Substitutions in a helical minibinder against a bacterial VRR-NUC domain

The binder covered a largely hydrophobic surface of a bacterial VRR-NUC domain-containing protein, where several strands are flanked by helices and loops. It was a 68-residue minibinder that met this surface with two helices and the loop between them. All structures and outcomes described here were computed, and none was measured in an experiment.

Target sequence: MNREESKIQSECFILYNNNFCLKFHNPRGMMFSVPNELGGRNKVGTALARSTGLMAGVSDTILILPNSKIIFIEFKTAKGRQTEKQKEFEERVKKHGYEYFIIRSLDEFKKLILYLQL

Starting binder sequence: SEERRIRYERRREQLKQNIKILRRVIKKLKAQKKNSDFINLLIAIFEAILNYNERELAAVERKLEALQ

In silico complex, binder last:
Amino acid sequence: MNREESKIQSECFILYNNNFCLKFHNPRGMMFSVPNELGGRNKVGTALARSTGLMAGVSDTILILPNSKIIFIEFKTAKGRQTEKQKEFEERVKKHGYEYFIIRSLDEFKKLILYLQL
Amino acid sequence: SEERRIRYERRREQLKQNIKILRRVIKKLKAQKKNSDFINLLIAIFEAILNYNERELAAVERKLEALQ
């Protein structure tokens, strides 16, 4: 992930954590980054990633809603394109009946939040 | 120190809710009739994040115990 994509992701996490993450009286869901370090010192994550090849192209972020609905989020710059592996991951996500979103700005993330009714 | 306790209590509650969400989604994924490499990948990702949250919760609970 390049520096500009990381800035967009960070802004979206800050917005989410400040406004839509779990609060005392209004729990929403859980948003987390998919760590590249699943393959680091974590033997289980490393073995799975290497044996299946499935970690390639995995989205930057996953959002789990309270009803256990899983949302995949890929952050890109305005001009950024998905890699071939990211397109393949998107296809696998959609084939399994899950939603996948490419978010290119904080404003697009705000629209996603409204669409998800968070 | 009361402010610190409140911050740890909030963190504890967030971690508890994260764990509840992760356990529920992992259970649903494991119950799916389709056994696929994609579903197994999701379970592995969510179990890793679950383990992280469980370790963090234990650490926060130790901090709260020390503040009593």

Each mutant carried a single substitution in the binder and was compared with its parent, the best design up to that point. A substitution was carried forward only if it improved predicted binding.

With Q17F, in the first helix, predicted binding came out about equal to the parent's. The glutamine had rested against target L22, whereas the phenylalanine lay against target P27 and G29. The ring apparently traded one loop contact for another of similar worth.

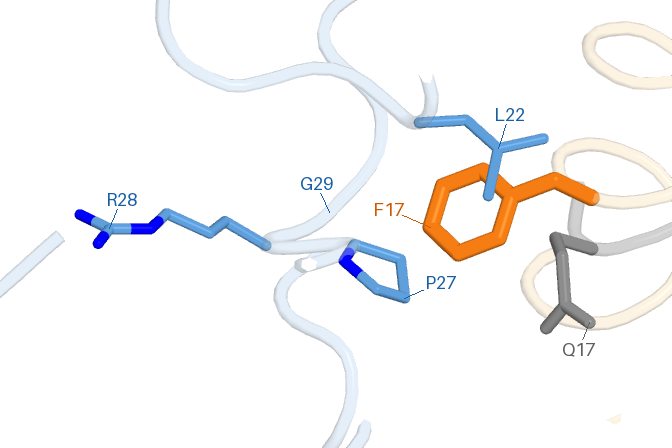
Q17F near target L22, P27, R28 and G29, with the old side chain in gray, the new one in orange and target residues in blue. Dashes in these pictures mark polar contacts in a single prediction; the text counts only contacts that most of the models share.

After A44V, in the second helix, the binder showed a loss in predicted affinity. The alanine had touched target L48. The valine met target G45 and T46 instead, and binder N51 reached target G40. A β-branched side chain is less suited to a helix than alanine, and its extra bulk may have fitted poorly against the facing target helix.

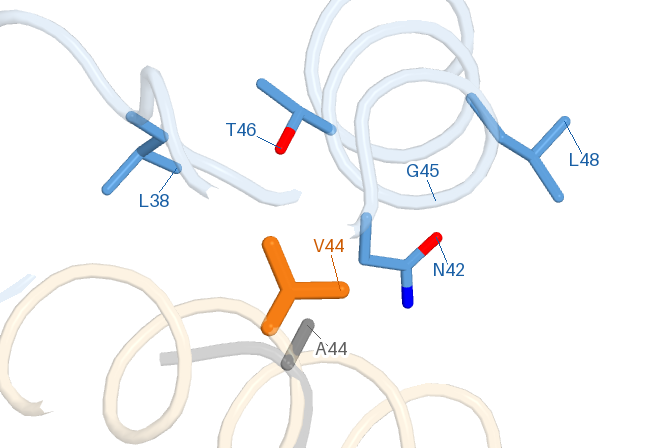
A44V with target L38, N42, G45, T46 and L48.

The A48R mutant showed reduced predicted binding. This second-helix alanine had only grazed target L38, while the arginine extended to target P35 and M55. Binder L41 took up contact with target F89 as binder F38 lost it, and other contacts also changed. Placing a charge among nonpolar residues probably cost more than the longer reach returned.

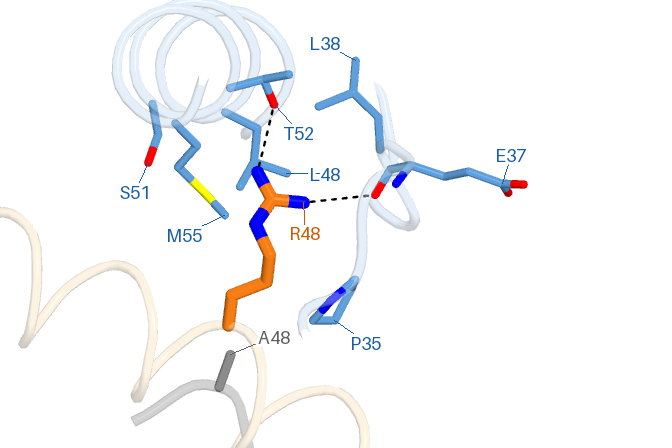
A48R with target P35, E37, L38, L48, S51, T52 and M55.

With S36Q, in the loop between the helices, predicted binding came out weaker than the parent's. The serine had formed a hydrogen bond with target H96, but the glutamine made no lasting contact with the target. Although glutamine can form hydrogen bonds too, its polar end may have lain too far from the backbone to make this one.

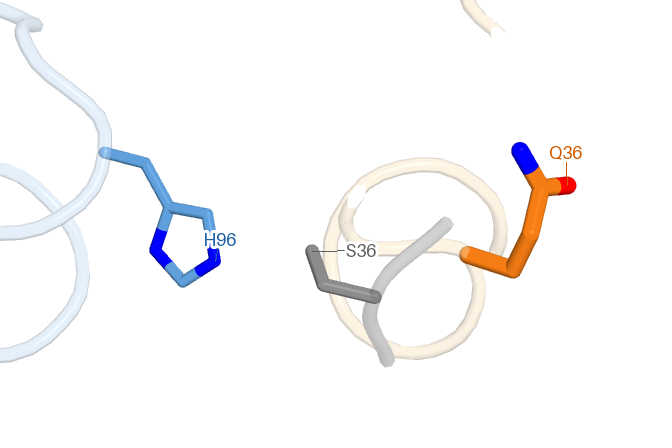
S36Q with target H96.

After V25M, in the first helix, the binder was predicted to lose affinity. Valine and methionine both sat against target I64, S68 and I70, so the contacts did not explain the difference. Possibly the compact valine already filled the space, leaving the flexible methionine to give up freedom of movement without gaining partners.

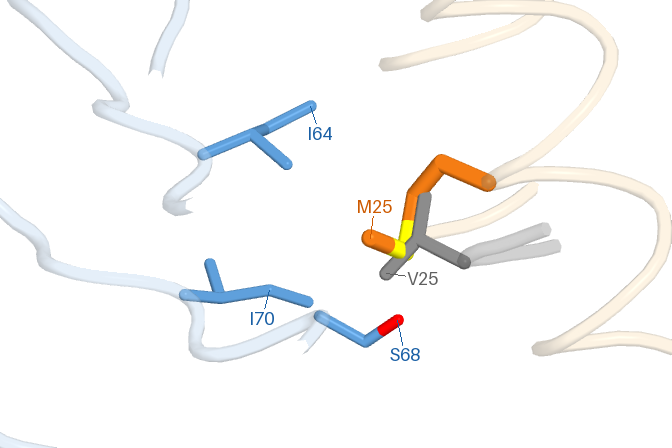
V25M with target I64, S68 and I70.

The Q17N mutant showed essentially unchanged predicted binding. The shorter amide lost the contact with target L22 and found no steady replacement. Together with the phenylalanine result, this suggested that binder position 17 contributed little.

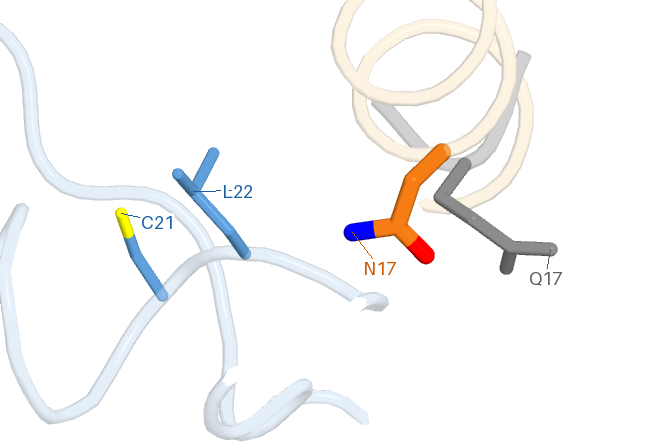
Q17N with target C21 and L22.

With L29F, in the first helix, modelled binding came out weaker. The phenylalanine kept the leucine's contact with target I70 and added target Y98. However, binder L42 lost Y98, and binder V25 and K28 lost target S68. The rigid ring seems to have won its new contact by displacing its neighbours.

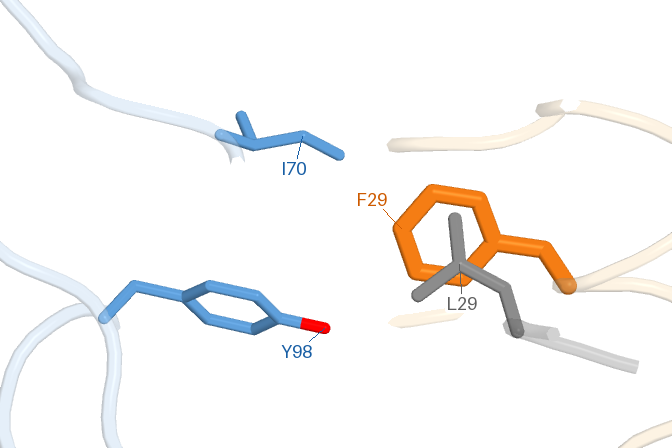
L29F with target I70 and Y98.

After L42W, in the second helix, the binder showed a large loss in predicted affinity. The leucine had nestled against target F72 and Y98. The tryptophan touched target V58, I62, F72 and F89, but the binder shifted on the target and its I49 came away from target P35. The indole was probably too large for this hydrophobic site, so that accommodating it disturbed the wider fit.

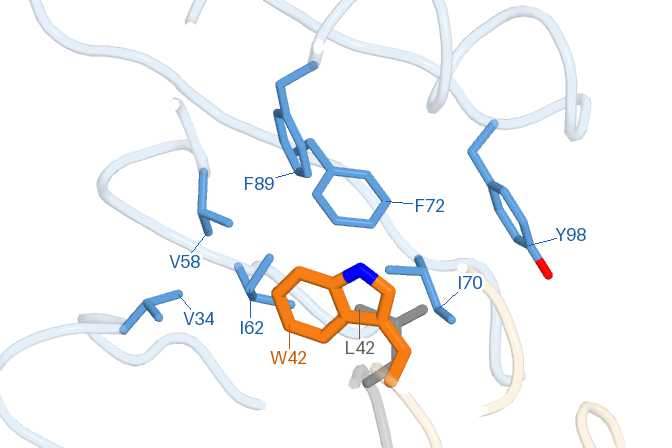
L42W with target V34, V58, I62, I70, F72, F89 and Y98.

The L29E mutant showed about the same predicted binding as the parent. The glutamate gave up target I70, lay against target Y98 and formed hydrogen bonds with both Y98 and H96. The binder also repositioned: its Q17 formed a hydrogen bond to the backbone of target P66, while its I21 lost target M30 and its V25 lost target I64 and S68. New contacts, several of them polar, apparently offset the lost hydrophobic ones.

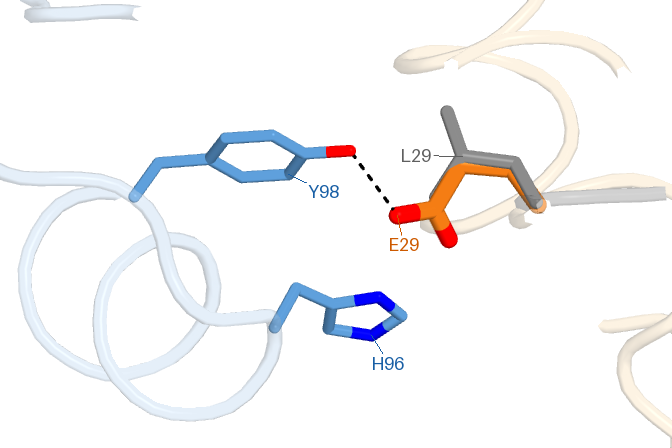
L29E with target H96 and Y98, the old binder superimposed on the new pose.

With I21A, in the first helix, predicted binding came out level with the parent's. The isoleucine had covered target G29, M30 and I64, whereas the alanine only brushed M30 and I64. The contacts did not explain this tolerance, though alanine's strong preference for helices may have offered some compensation.

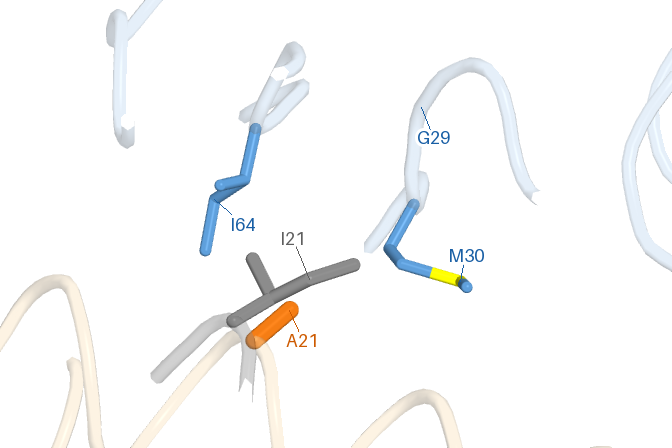
I21A with target G29, M30 and I64.

After R24Y, also in the first helix, the binder was predicted to lose affinity. The arginine had scarcely reached target S68, and the tyrosine lay more fully against it. The contacts gave no clear cause for the loss, but a small polar loop residue probably offered little reward for an aromatic ring.

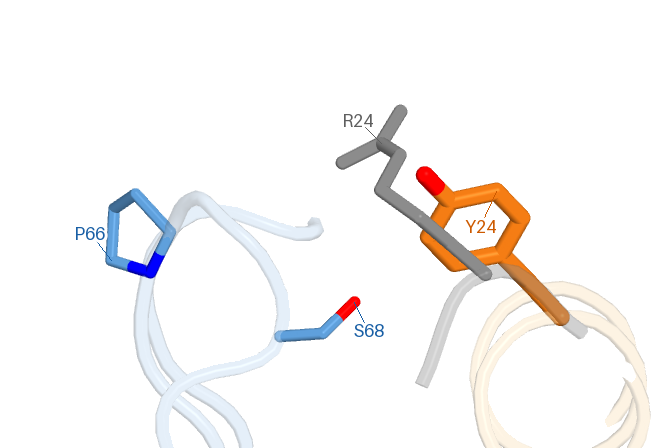
R24Y with target P66 and S68.

The S36D mutant showed improved predicted binding and became the parent. The aspartate kept the serine's hydrogen bond to target H96. Farther away, binder Q17 gained target M30, and binder I21 gained target F32 and L65. Aspartate is short like serine, and its charge may have strengthened the bond to histidine. Lying just before the second helix, it may also have capped that helix, a role that suits both residues better than glutamine.

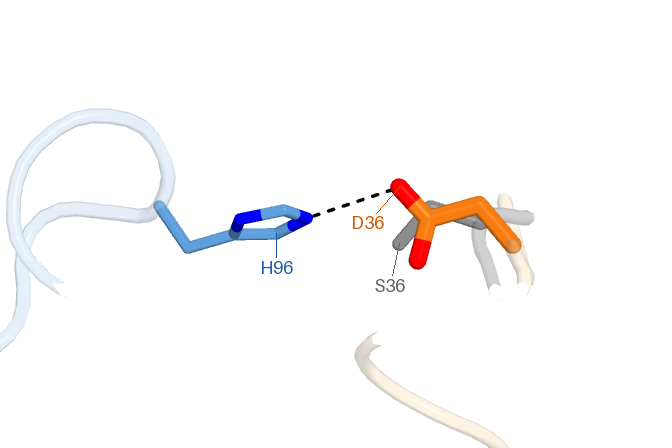
S36D with target H96.

With D36Y, predicted binding came out far weaker than for the new parent. The tyrosine made only glancing contact with target H96, and the hydrogen bond was gone. Binder I21 lost target F32 and L65, and binder L29 lost target I70. As with glutamine, a larger residue seemed unable to hold the loop against the histidine.

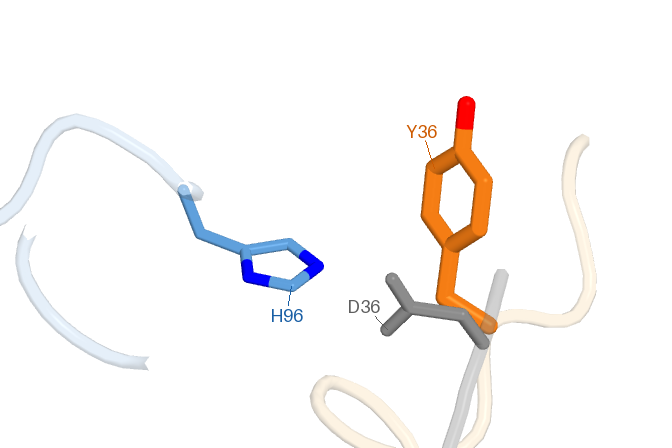
D36Y with target H96.

After A44F, the binder showed a drop in predicted affinity. In this parent the alanine touched target G45. The phenylalanine kept that contact and added target L48, while binder I21 lost target L65. Since valine had also fared worse here, the likeliest reading was that the close approach to the target helix left little room for more than a methyl group.

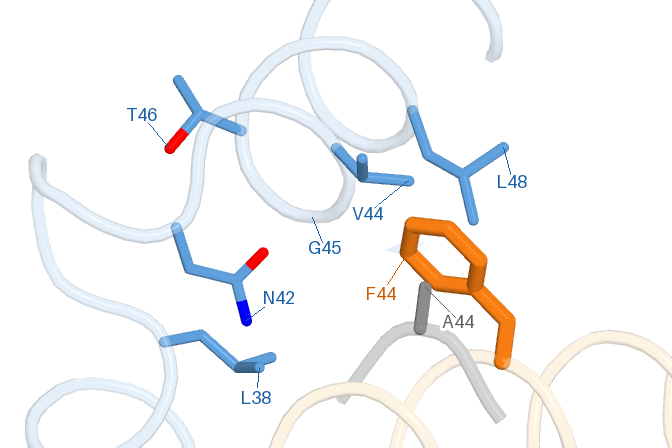
A44F with target L38, N42, V44, G45, T46 and L48.

The I39L mutant showed reduced predicted binding. Both isomers rested against target H96 from early in the second helix, but with leucine, binder I21 lost target F32 and L65. The local contacts did not account for the result, although the different branching may have altered how the binder sat against the histidine.

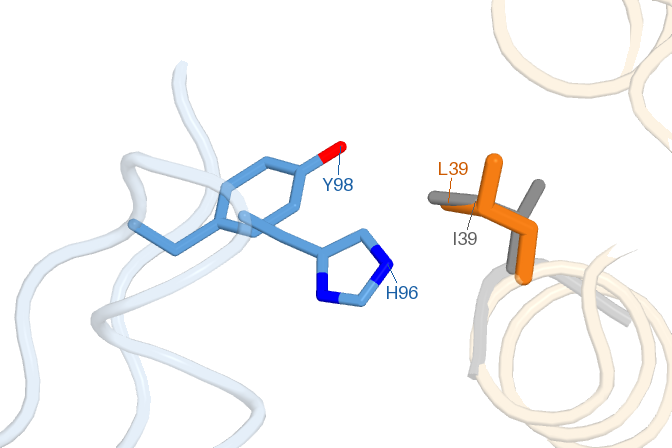
I39L with target H96 and Y98.

With A48L, modelled binding came out about equal to the parent's. The leucine touched target L38, as the alanine did in this parent. Along the first helix, binder N18 and L22 gained target M30 and binder I21 gained target G29, while binder Q17 lost M30 and both N18 and I21 lost target F32. Position 48 evidently had room for a larger side chain, which suggested that arginine had suffered from its charge or length.

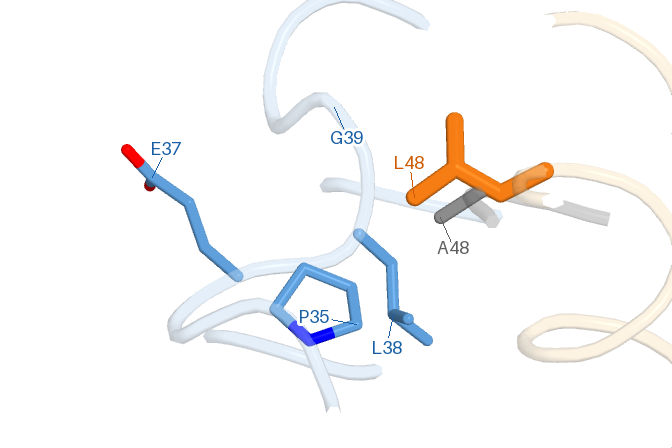
A48L with target P35, E37, L38 and G39.

After I49Q, in the second helix, the binder showed a gain in predicted affinity, and this mutant became the parent. The isoleucine had touched target F32 and P35, and the glutamine kept only F32. The first helix exchanged contacts much as it had with A48L, which brought no gain, so the contacts did not explain the improvement. Glutamine may have suited a partly exposed site, laying its methylene groups on the ring while its amide stayed in water.

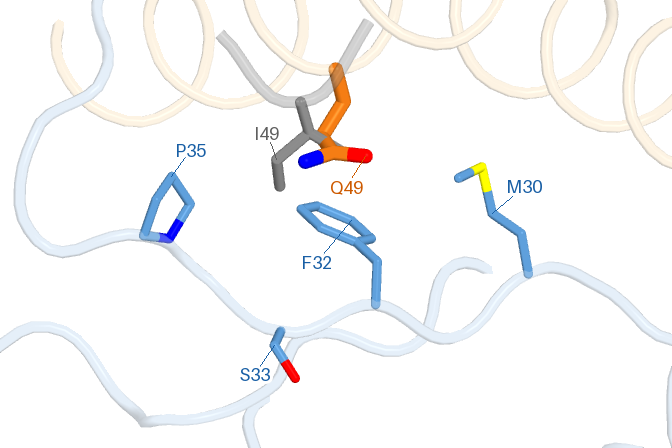
I49Q with target M30, F32, S33 and P35.

The E13R mutant showed predicted binding on a par with the parent's. Neither side chain at this first-helix position held a steady contact with the target, which was probably why reversing the charge mattered so little.

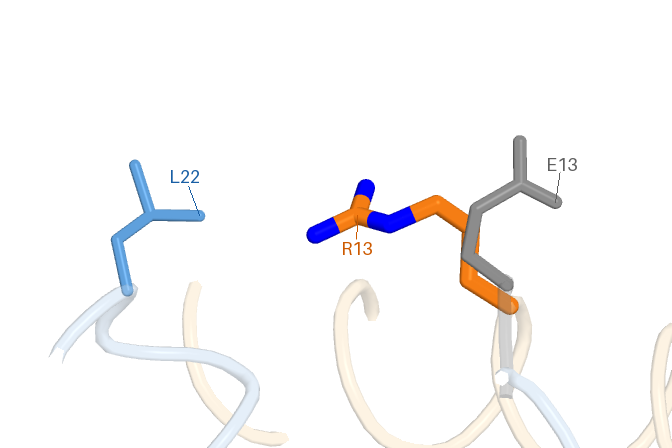
E13R with target L22.

The best design overall was S36D+I49Q, which was predicted to bind better than the starting binder and had a confidently modelled interface. In that model, binder D36 kept its hydrogen bond to target H96, and both D36 and binder D37 formed salt bridges with target R92. Binder E47 formed a hydrogen bond with target N42.

Final binder sequence: SEERRIRYERRREQLKQNIKILRRVIKKLKAQKKNDDFINLLIAIFEAQLNYNERELAAVERKLEALQ

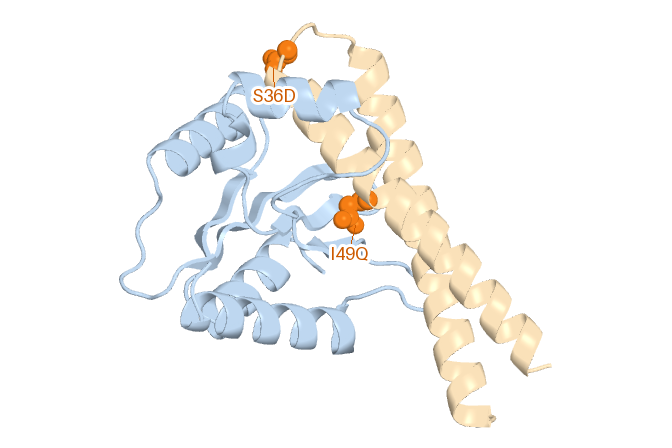
The whole final complex, with the target in pale blue, the binder in pale orange and the side chains that differ from the start as orange spheres.

Taken together, the predictions favored a hydrophobic core of closely fitting side chains, bordered by polar ones. The binder's second helix carried most of this core: F38 lay among target L54, F89, R92, V93, H96 and Y98, while L41, L42, I45 and F46 covered a patch that included target F32, V34, M55, V58, I62 and F72. Of these binder positions only 42 was varied, and leucine was strongly preferred to tryptophan, so the others were supported by their contacts alone. In the first helix, the compact V25 suited target I64 and I70 better than methionine did.

Around the core, the predictions favored a short hydrogen-bonding residue at binder position 36, best of all aspartate, facing target H96 and R92. They also favored isoleucine over leucine at 39, alanine at 44, alanine or leucine at 48, and glutamine over isoleucine at 49. Binder positions 13, 17 and 21 tolerated the changes tried, and 29 accepted glutamate with a shift in pose. The changes to avoid were long or aromatic residues at 36, added bulk at 25, 42 and 44, aromatic rings at 24 and 29, and arginine at 48. Larger side chains often reached more of this target, but the added contacts did not translate into stronger predicted binding.